User: How can a binder cover a greasy patch while accommodating the charges around it? That is the problem at this site on LivF, the ATP-binding protein of a bacterial branched-chain amino acid transporter.

Target: MPILADSTPLLSIDAIDVHYGAVQALYGVSLAVHAGEVVSVLGGNASGKSTTLKSVLGLVSPTRGRIRLDGREIHGRRPADVIDLGLASVPEGRRVFPAMSVEENLLLGAYPRRKEKAAIAQDLAEVFEVFPRLAERRAQAAGTLSGGEQQMLALGRAWLRRGRLVCIDEPSMGLSPRFVDTVYDVLFRWKAAGQTILLVEQNARIALELADRAYVLQHGHVVLAGNAADLAADPAVQRAYLGAA

Starting minibinder, 94 residues: DSEEIKEKIEKFLEEFLKGFLKDLFDDDDDDDDDDEDDKLYDELFDDLIYAYMQLQFADPDEIAEIIRELRKKLRKLKKSGKFKDNELFRAFLQ

Structure prediction before any mutation:
Amino acid sequence: MPILADSTPLLSIDAIDVHYGAVQALYGVSLAVHAGEVVSVLGGNASGKSTTLKSVLGLVSPTRGRIRLDGREIHGRRPADVIDLGLASVPEGRRVFPAMSVEENLLLGAYPRRKEKAAIAQDLAEVFEVFPRLAERRAQAAGTLSGGEQQMLALGRAWLRRGRLVCIDEPSMGLSPRFVDTVYDVLFRWKAAGQTILLVEQNARIALELADRAYVLQHGHVVLAGNAADLAADPAVQRAYLGAA
Amino acid sequence: DSEEIKEKIEKFLEEFLKGFLKDLFDDDDDDDDDDEDDKLYDELFDDLIYAYMQLQFADPDEIAEIIRELRKKLRKLKKSGKFKDNELFRAFLQ
């Protein structure tokens, strides 16, 4: 079943410009994510991929254009308002509350659903089944986990939000190959469950393996877009982004 | 230095959030809260979470602004009367 075109996207970014002071970071960037779709935004450093995600999350306001989530305009809204509309995020960098326990960190993700106590208990049990190392350490302070374990914790926390859209910022960065595989095994599991995902990644190979469609950003412009398989076969993409295998 | 200040604020917020979670997910409680007040506290909680997350990625120039916004939100929560003062909380608001 094609997932194209004539359905309303869950997320739409329509020709946004973004500035940091006098420096323009995004130039008329457009992209869409449909419900049930995994979309990757690829590019090197300073390509605009993280700025694109920050604009969706309400951390940066576009100077022109609009962003809609589930038919509602979200550009310029506070992050809390965007979360309430059904967005979850997995941010880049340190992702945990280090003095809080593993379980406490996970439950922060479920806070918007806090009245659904039975469903949260079931979802928490699922997270511990997927991540047995977290289950073993559920009462332990999150700061004592390895970086890869902290990344697993951040994923579990975002899952507990049960959002319509999960925005993920470079989830493989700084991880050993083993932990990268673990992260993507989880993301493939989310895709198989029908989770809508917007992924920002510099590692184009594995991001294209996960994605249904992708956008390639360069210097704040969308320079390529399309079906992930087509982009993975594109000689320009292979030369620029898939060279190390 | 700004990194040391950042760490103290993060620790304070973690202790605050632990208390908040305990009150919300305590298994002896299903009778209690008015729906109208819940919406106000949801908004403040979410704002605090996102200010905290911004602090994790802030450069030194941004830290002071984020701290100012956190203090503003916490004063609003204190005025609501549903969060109990402690010495660290009062010091953070100064």

Model: It has to bury nonpolar surface while leaving polar groups with partners or water. All structures and outcomes here are computed predictions, and real binding may differ. Replacements are always in the binder, and each step is compared with the best design so far.

User: Binder F45 rests on target L108 and Y111, while D46 touches target A80 near the like-charged D84. What do F45->Y and D46->N mean for binding?

Model: Predicted binding is about the same, so neither is kept. Y45 adds a hydrogen bond to the target's L108 backbone and N46 removes the repulsion, with no evident net benefit.

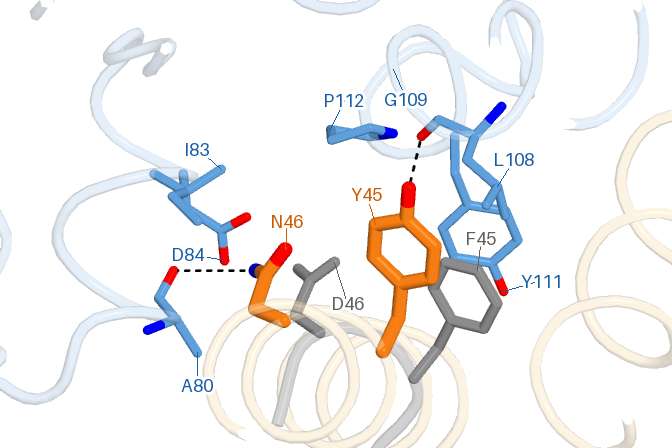
F45->Y and D46->N near target D84, L108 and Y111, with old side chains gray, new ones orange and target residues blue. These views use one predicted model apiece and draw its polar contacts as dashes; the text goes by what most predictions agree on, which may be fewer bonds.

User: Binder F57 has no steady contact. How would a design with F45->V and F57->K fare?

Model: Likely worse, and no reliable bound arrangement emerges. Valine may be too short to replace the ring, though lysine could also contribute.

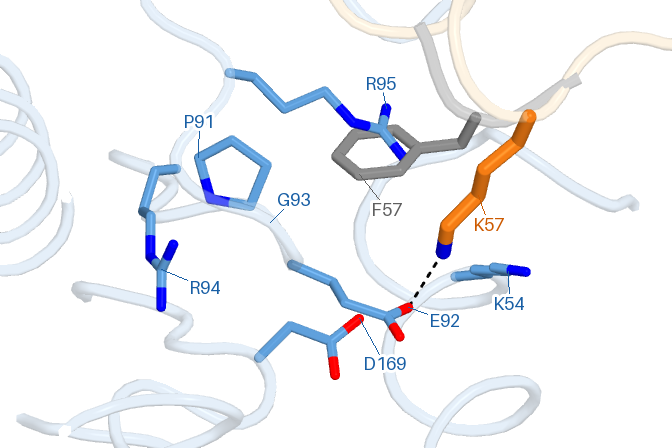
F57->K near target K54, E92 and D169.

User: Should I expect a boost from D29->Y, D42->L, F45->W and D47->Y? D29 has no steady partner, while D42 and D47 pair with target R114 and R78.

Model: No, expect a decline. W45 keeps the old ring's partners and Y29 stays unengaged. L42 lies against R114 and Y47 grazes R78, so the lost salt bridges are a plausible cause.

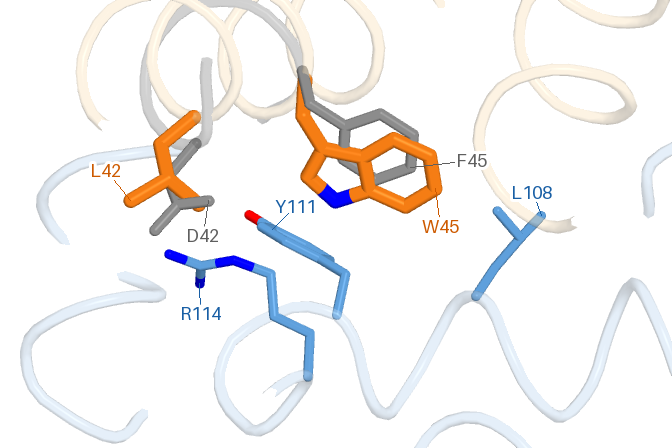
F45->W and D42->L beside target L108, Y111 and R114.

User: Do E14->R, D38->Y, D42->M and F45->M affect binding at all? E14 lies along target F97 to M100, hydrogen-bonding to the A99 backbone, and D38 pairs with target K115.

Model: Yes, they are predicted to weaken it, and the binder's placement becomes uncertain. Removing three interacting carboxylates and a ring probably costs too much.

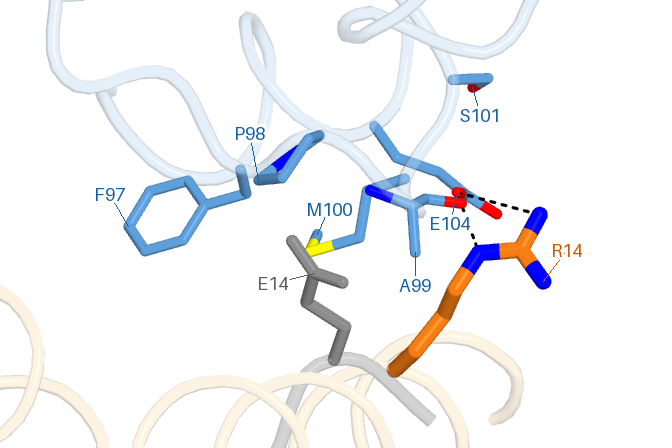
E14->R near target F97, A99 and M100.

User: Binder Q56 lacks a steady contact. Do F45->I and Q56->V make a weaker or stronger partner?

Model: Far weaker, the prediction suggests, with no dependable contacts to inspect. Both new residues branch close to the backbone, which may strain the binder's second helix, and isoleucine lacks a flat packing face.

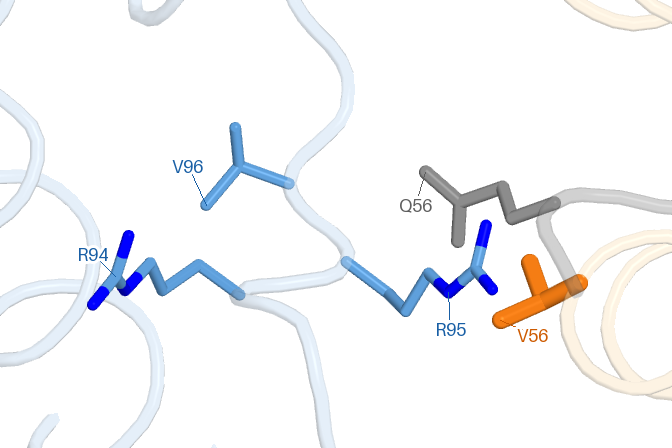
Q56->V near target R94, R95 and V96.

User: Binder L24 and D42 both meet target R114. Would L24->P and D42->E destabilise the complex?

Model: Yes, it is likely destabilised, and its geometry is unresolved. Glutamate preserves the charge, so proline disrupting the first helix is the likelier cause.

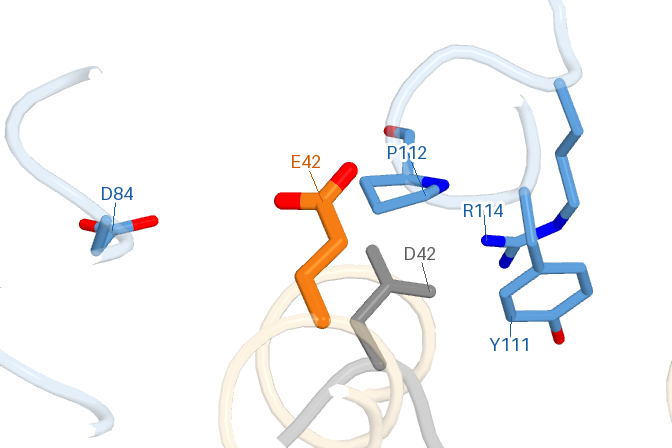
D42->E near target Y111, P112 and R114.

User: Summarise the effect of L24->Y, D46->N, M53->L and Q56->A. M53 only brushes target S89.

Model: Enhanced binding is predicted, and all four carry forward. Y24 hydrogen-bonds to the target backbone at R114 and K115 and reaches K117. N46 hydrogen-bonds to target D84, while L53 and A56 settle against target R95. Better polar pairing and wider packing may both help, though D46->N brings no gain in the earlier step with F45->Y.

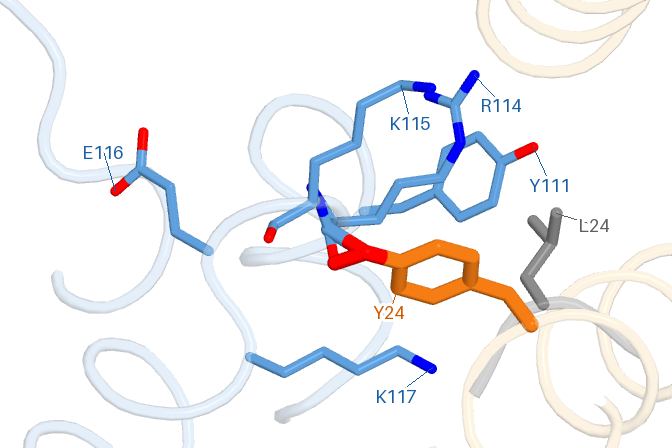
L24->Y beside target R114, K115 and K117.

User: Binder L17 nestles among target F97, M100 and L108, while Y52 touches F97 and hydrogen-bonds to the target's V96 backbone. How would L17->S with Y52->D compare?

Model: Likely far worse than the best design so far, with no credible docking. Small polar groups probably cannot cover this greasy patch, and burying aspartate is costly.

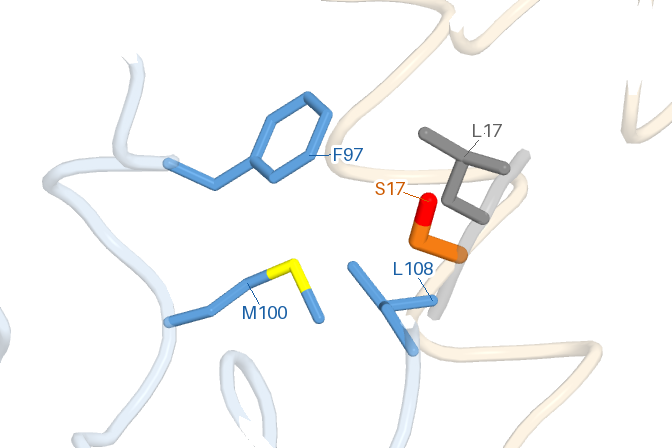
L17->S near target F97, M100 and L108.

User: Would E14->D, F20->L, F45->Y and Y50->F boost binding? F20 leans on target Y111, and Y50 on target P79.

Model: No, expect a steep decline. D14 loses target P98, but the other contacts persist, and Y45 and F50 even add target P112 and L59, respectively. The contacts do not explain a loss this large.

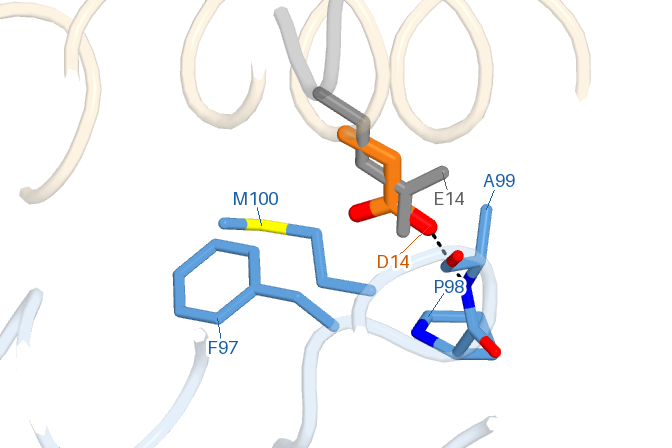
E14->D beside target F97, P98 and A99.

User: Binder D38 now pairs with both target R114 and K115. Do E14->D, L17->S, D38->A and Y52->N change anything?

Model: Yes, modelled binding weakens greatly, and the binder cannot be placed reliably. Stripping packing from target F97 while removing those salt bridges is a plausible reason.

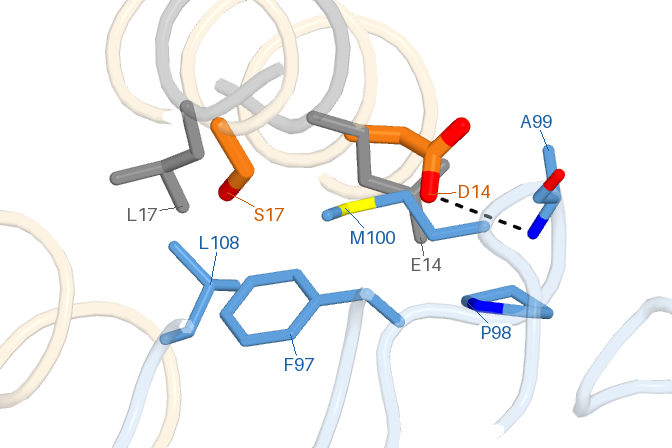
E14->D and L17->S near target F97, M100 and L108.

User: Is a binder with L17->F, D26->E, D42->N and L53->P weaker or stronger? D26 has no lasting contact, and L53 touches target R95.

Model: Much weaker, by prediction, with no clear binding mode. Proline may break the second helix, although crowding at position 17 or the lost charge at 42 could matter too.

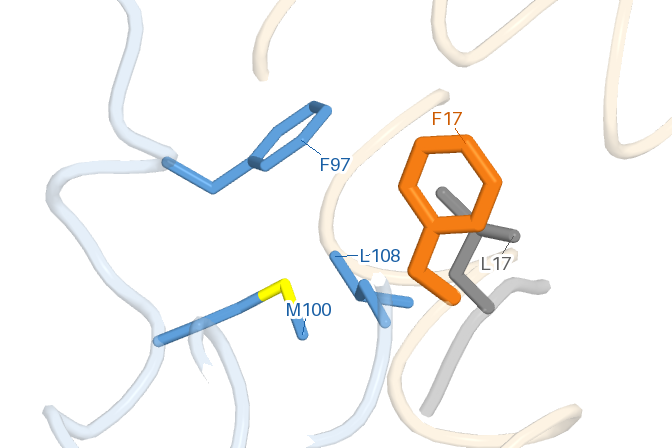
L17->F near target F97, M100 and L108.

User: Binder L21 touches target E104, L107 and L108, and I49 touches target F97. Would you expect L21->V and I49->M to destabilise the complex?

Model: No, it is likely stabilised, and both are kept. V21 and M49 retain the same partners. Elsewhere, binder E10 gains a salt bridge with target R95, and binder E14 and Y52 gain hydrogen bonds to target M100 and R95, while L17 loses M100. A smaller valine and a flexible methionine may let the helices settle better, but their effects cannot be separated.

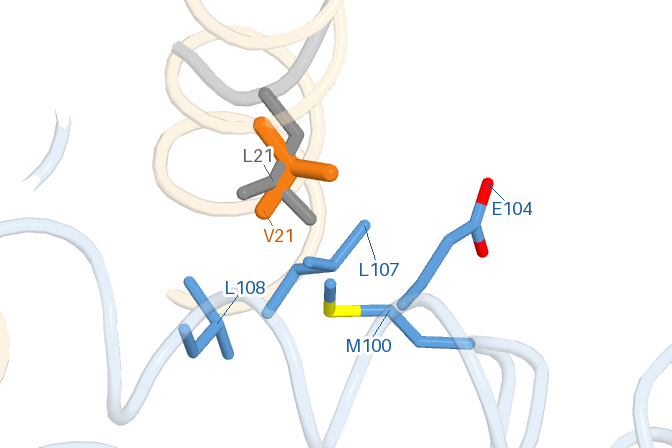
L21->V beside target E104, L107 and L108.

User: What follows from L17->P and F20->Y? L17 still covers target F97 and L108, and F20 meets target Y111.

Model: Sharply reduced binding is expected, without a trustworthy bound structure. Proline probably distorts the first helix and sacrifices packing, so this step says little about tyrosine.

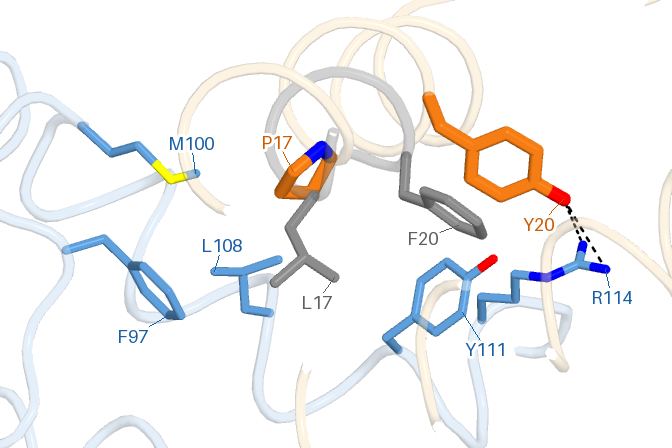
L17->P and F20->Y near target F97, L108 and Y111.

User: Binder F45 now spans target L108, Y111 and P112, and binder K73 sits near the target's like-charged R78. How would F45->I with K73->R fare?

Model: Likely far worse than the best design so far. I45 holds only Y111, while R73 leaves the repulsion in place. Losing the ring's reach is the most plausible explanation.

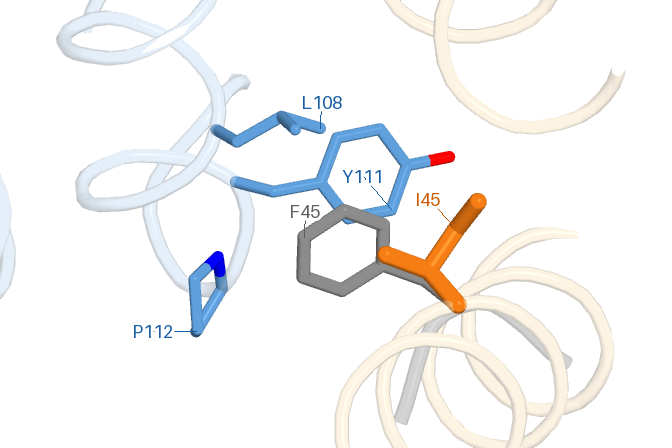
F45->I beside target L108, Y111 and P112.

User: Should D47->L and A56->Y boost binding? D47 pairs with target R78, and A56 touches target R95.

Model: No, expect a large decline. L47 gives up the salt bridge and merely grazes target A80. Y56 still meets R95, but binder Y52 loses its backbone hydrogen bond there. Both lost charge pairing and added bulk may contribute.

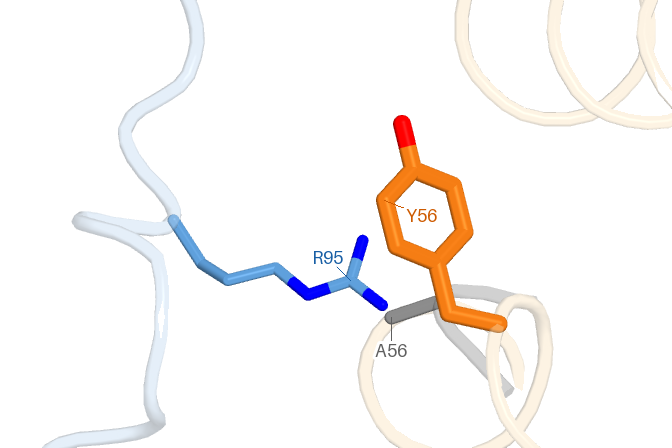
A56->Y beside target R95.

User: Binder Y24 now just rests against target R114, and F57 touches target K54 and L59. Do Y24->W and F57->Y do anything?

Model: Yes, they strengthen predicted binding, and both are kept. W24 spreads across target L107, A110, Y111, R114 and I120, hydrogen-bonding to the R114 backbone. Y57 adds packing against target P91 and E92, with hydrogen bonds to the E92 backbone and D169. Binder Y50 also gains hydrogen bonds to the target backbone at L57 and G58. Rings bearing a polar group seem to suit these mixed surfaces, though neither replacement is tested alone.

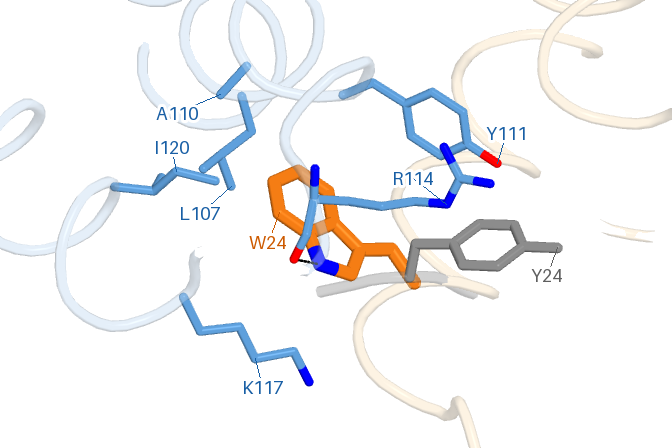
Y24->W among target L107, Y111, R114 and I120.

User: Which design is best overall?

Model: The one carrying L21->V, L24->W, D46->N, I49->M, M53->L, Q56->A and F57->Y. It is predicted to bind far better than the start, with a confidently modelled interface.

Final sequence: DSEEIKEKIEKFLEEFLKGFVKDWFDDDDDDDDDDEDDKLYDELFNDLMYAYLQLAYADPDEIAEIIRELRKKLRKLKKSGKFKDNELFRAFLQ

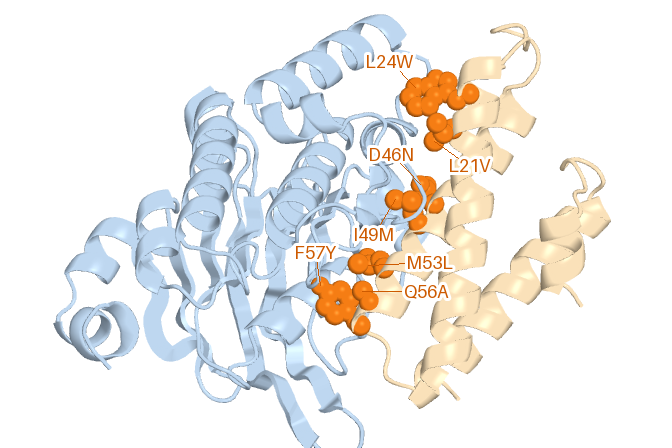
The final complex, with the target pale blue, the binder pale orange and side chains that differ from the start as orange spheres.

User: What does this target want from a binder?

Model: The predictions favor a nonpolar core over target F97, L107, L108 and Y111, supplied by aliphatic binder residues at 17, 21 and 49 and rings at 20, 45 and 52. Tyrosine at 45 appears tolerable in one combination. At the flanks, they favor aromatics that also hydrogen-bond, namely binder W24, Y50 and Y57.

They also favor binder acids facing target bases: E10 to R95, D38 to R114 and K115, D42 to R114, and D47 to R78. Binder E14 holds the target backbone at A99 and M100, neutral N46 faces target D84, and small A56 fits beside target R95.

Because replacements come in groups, these preferences are inferences. The designs predicted to suffer suggest avoiding proline in the helices, small polar residues at 17 and 52, aliphatic residues at 45, and removal of the salt-bridging acids.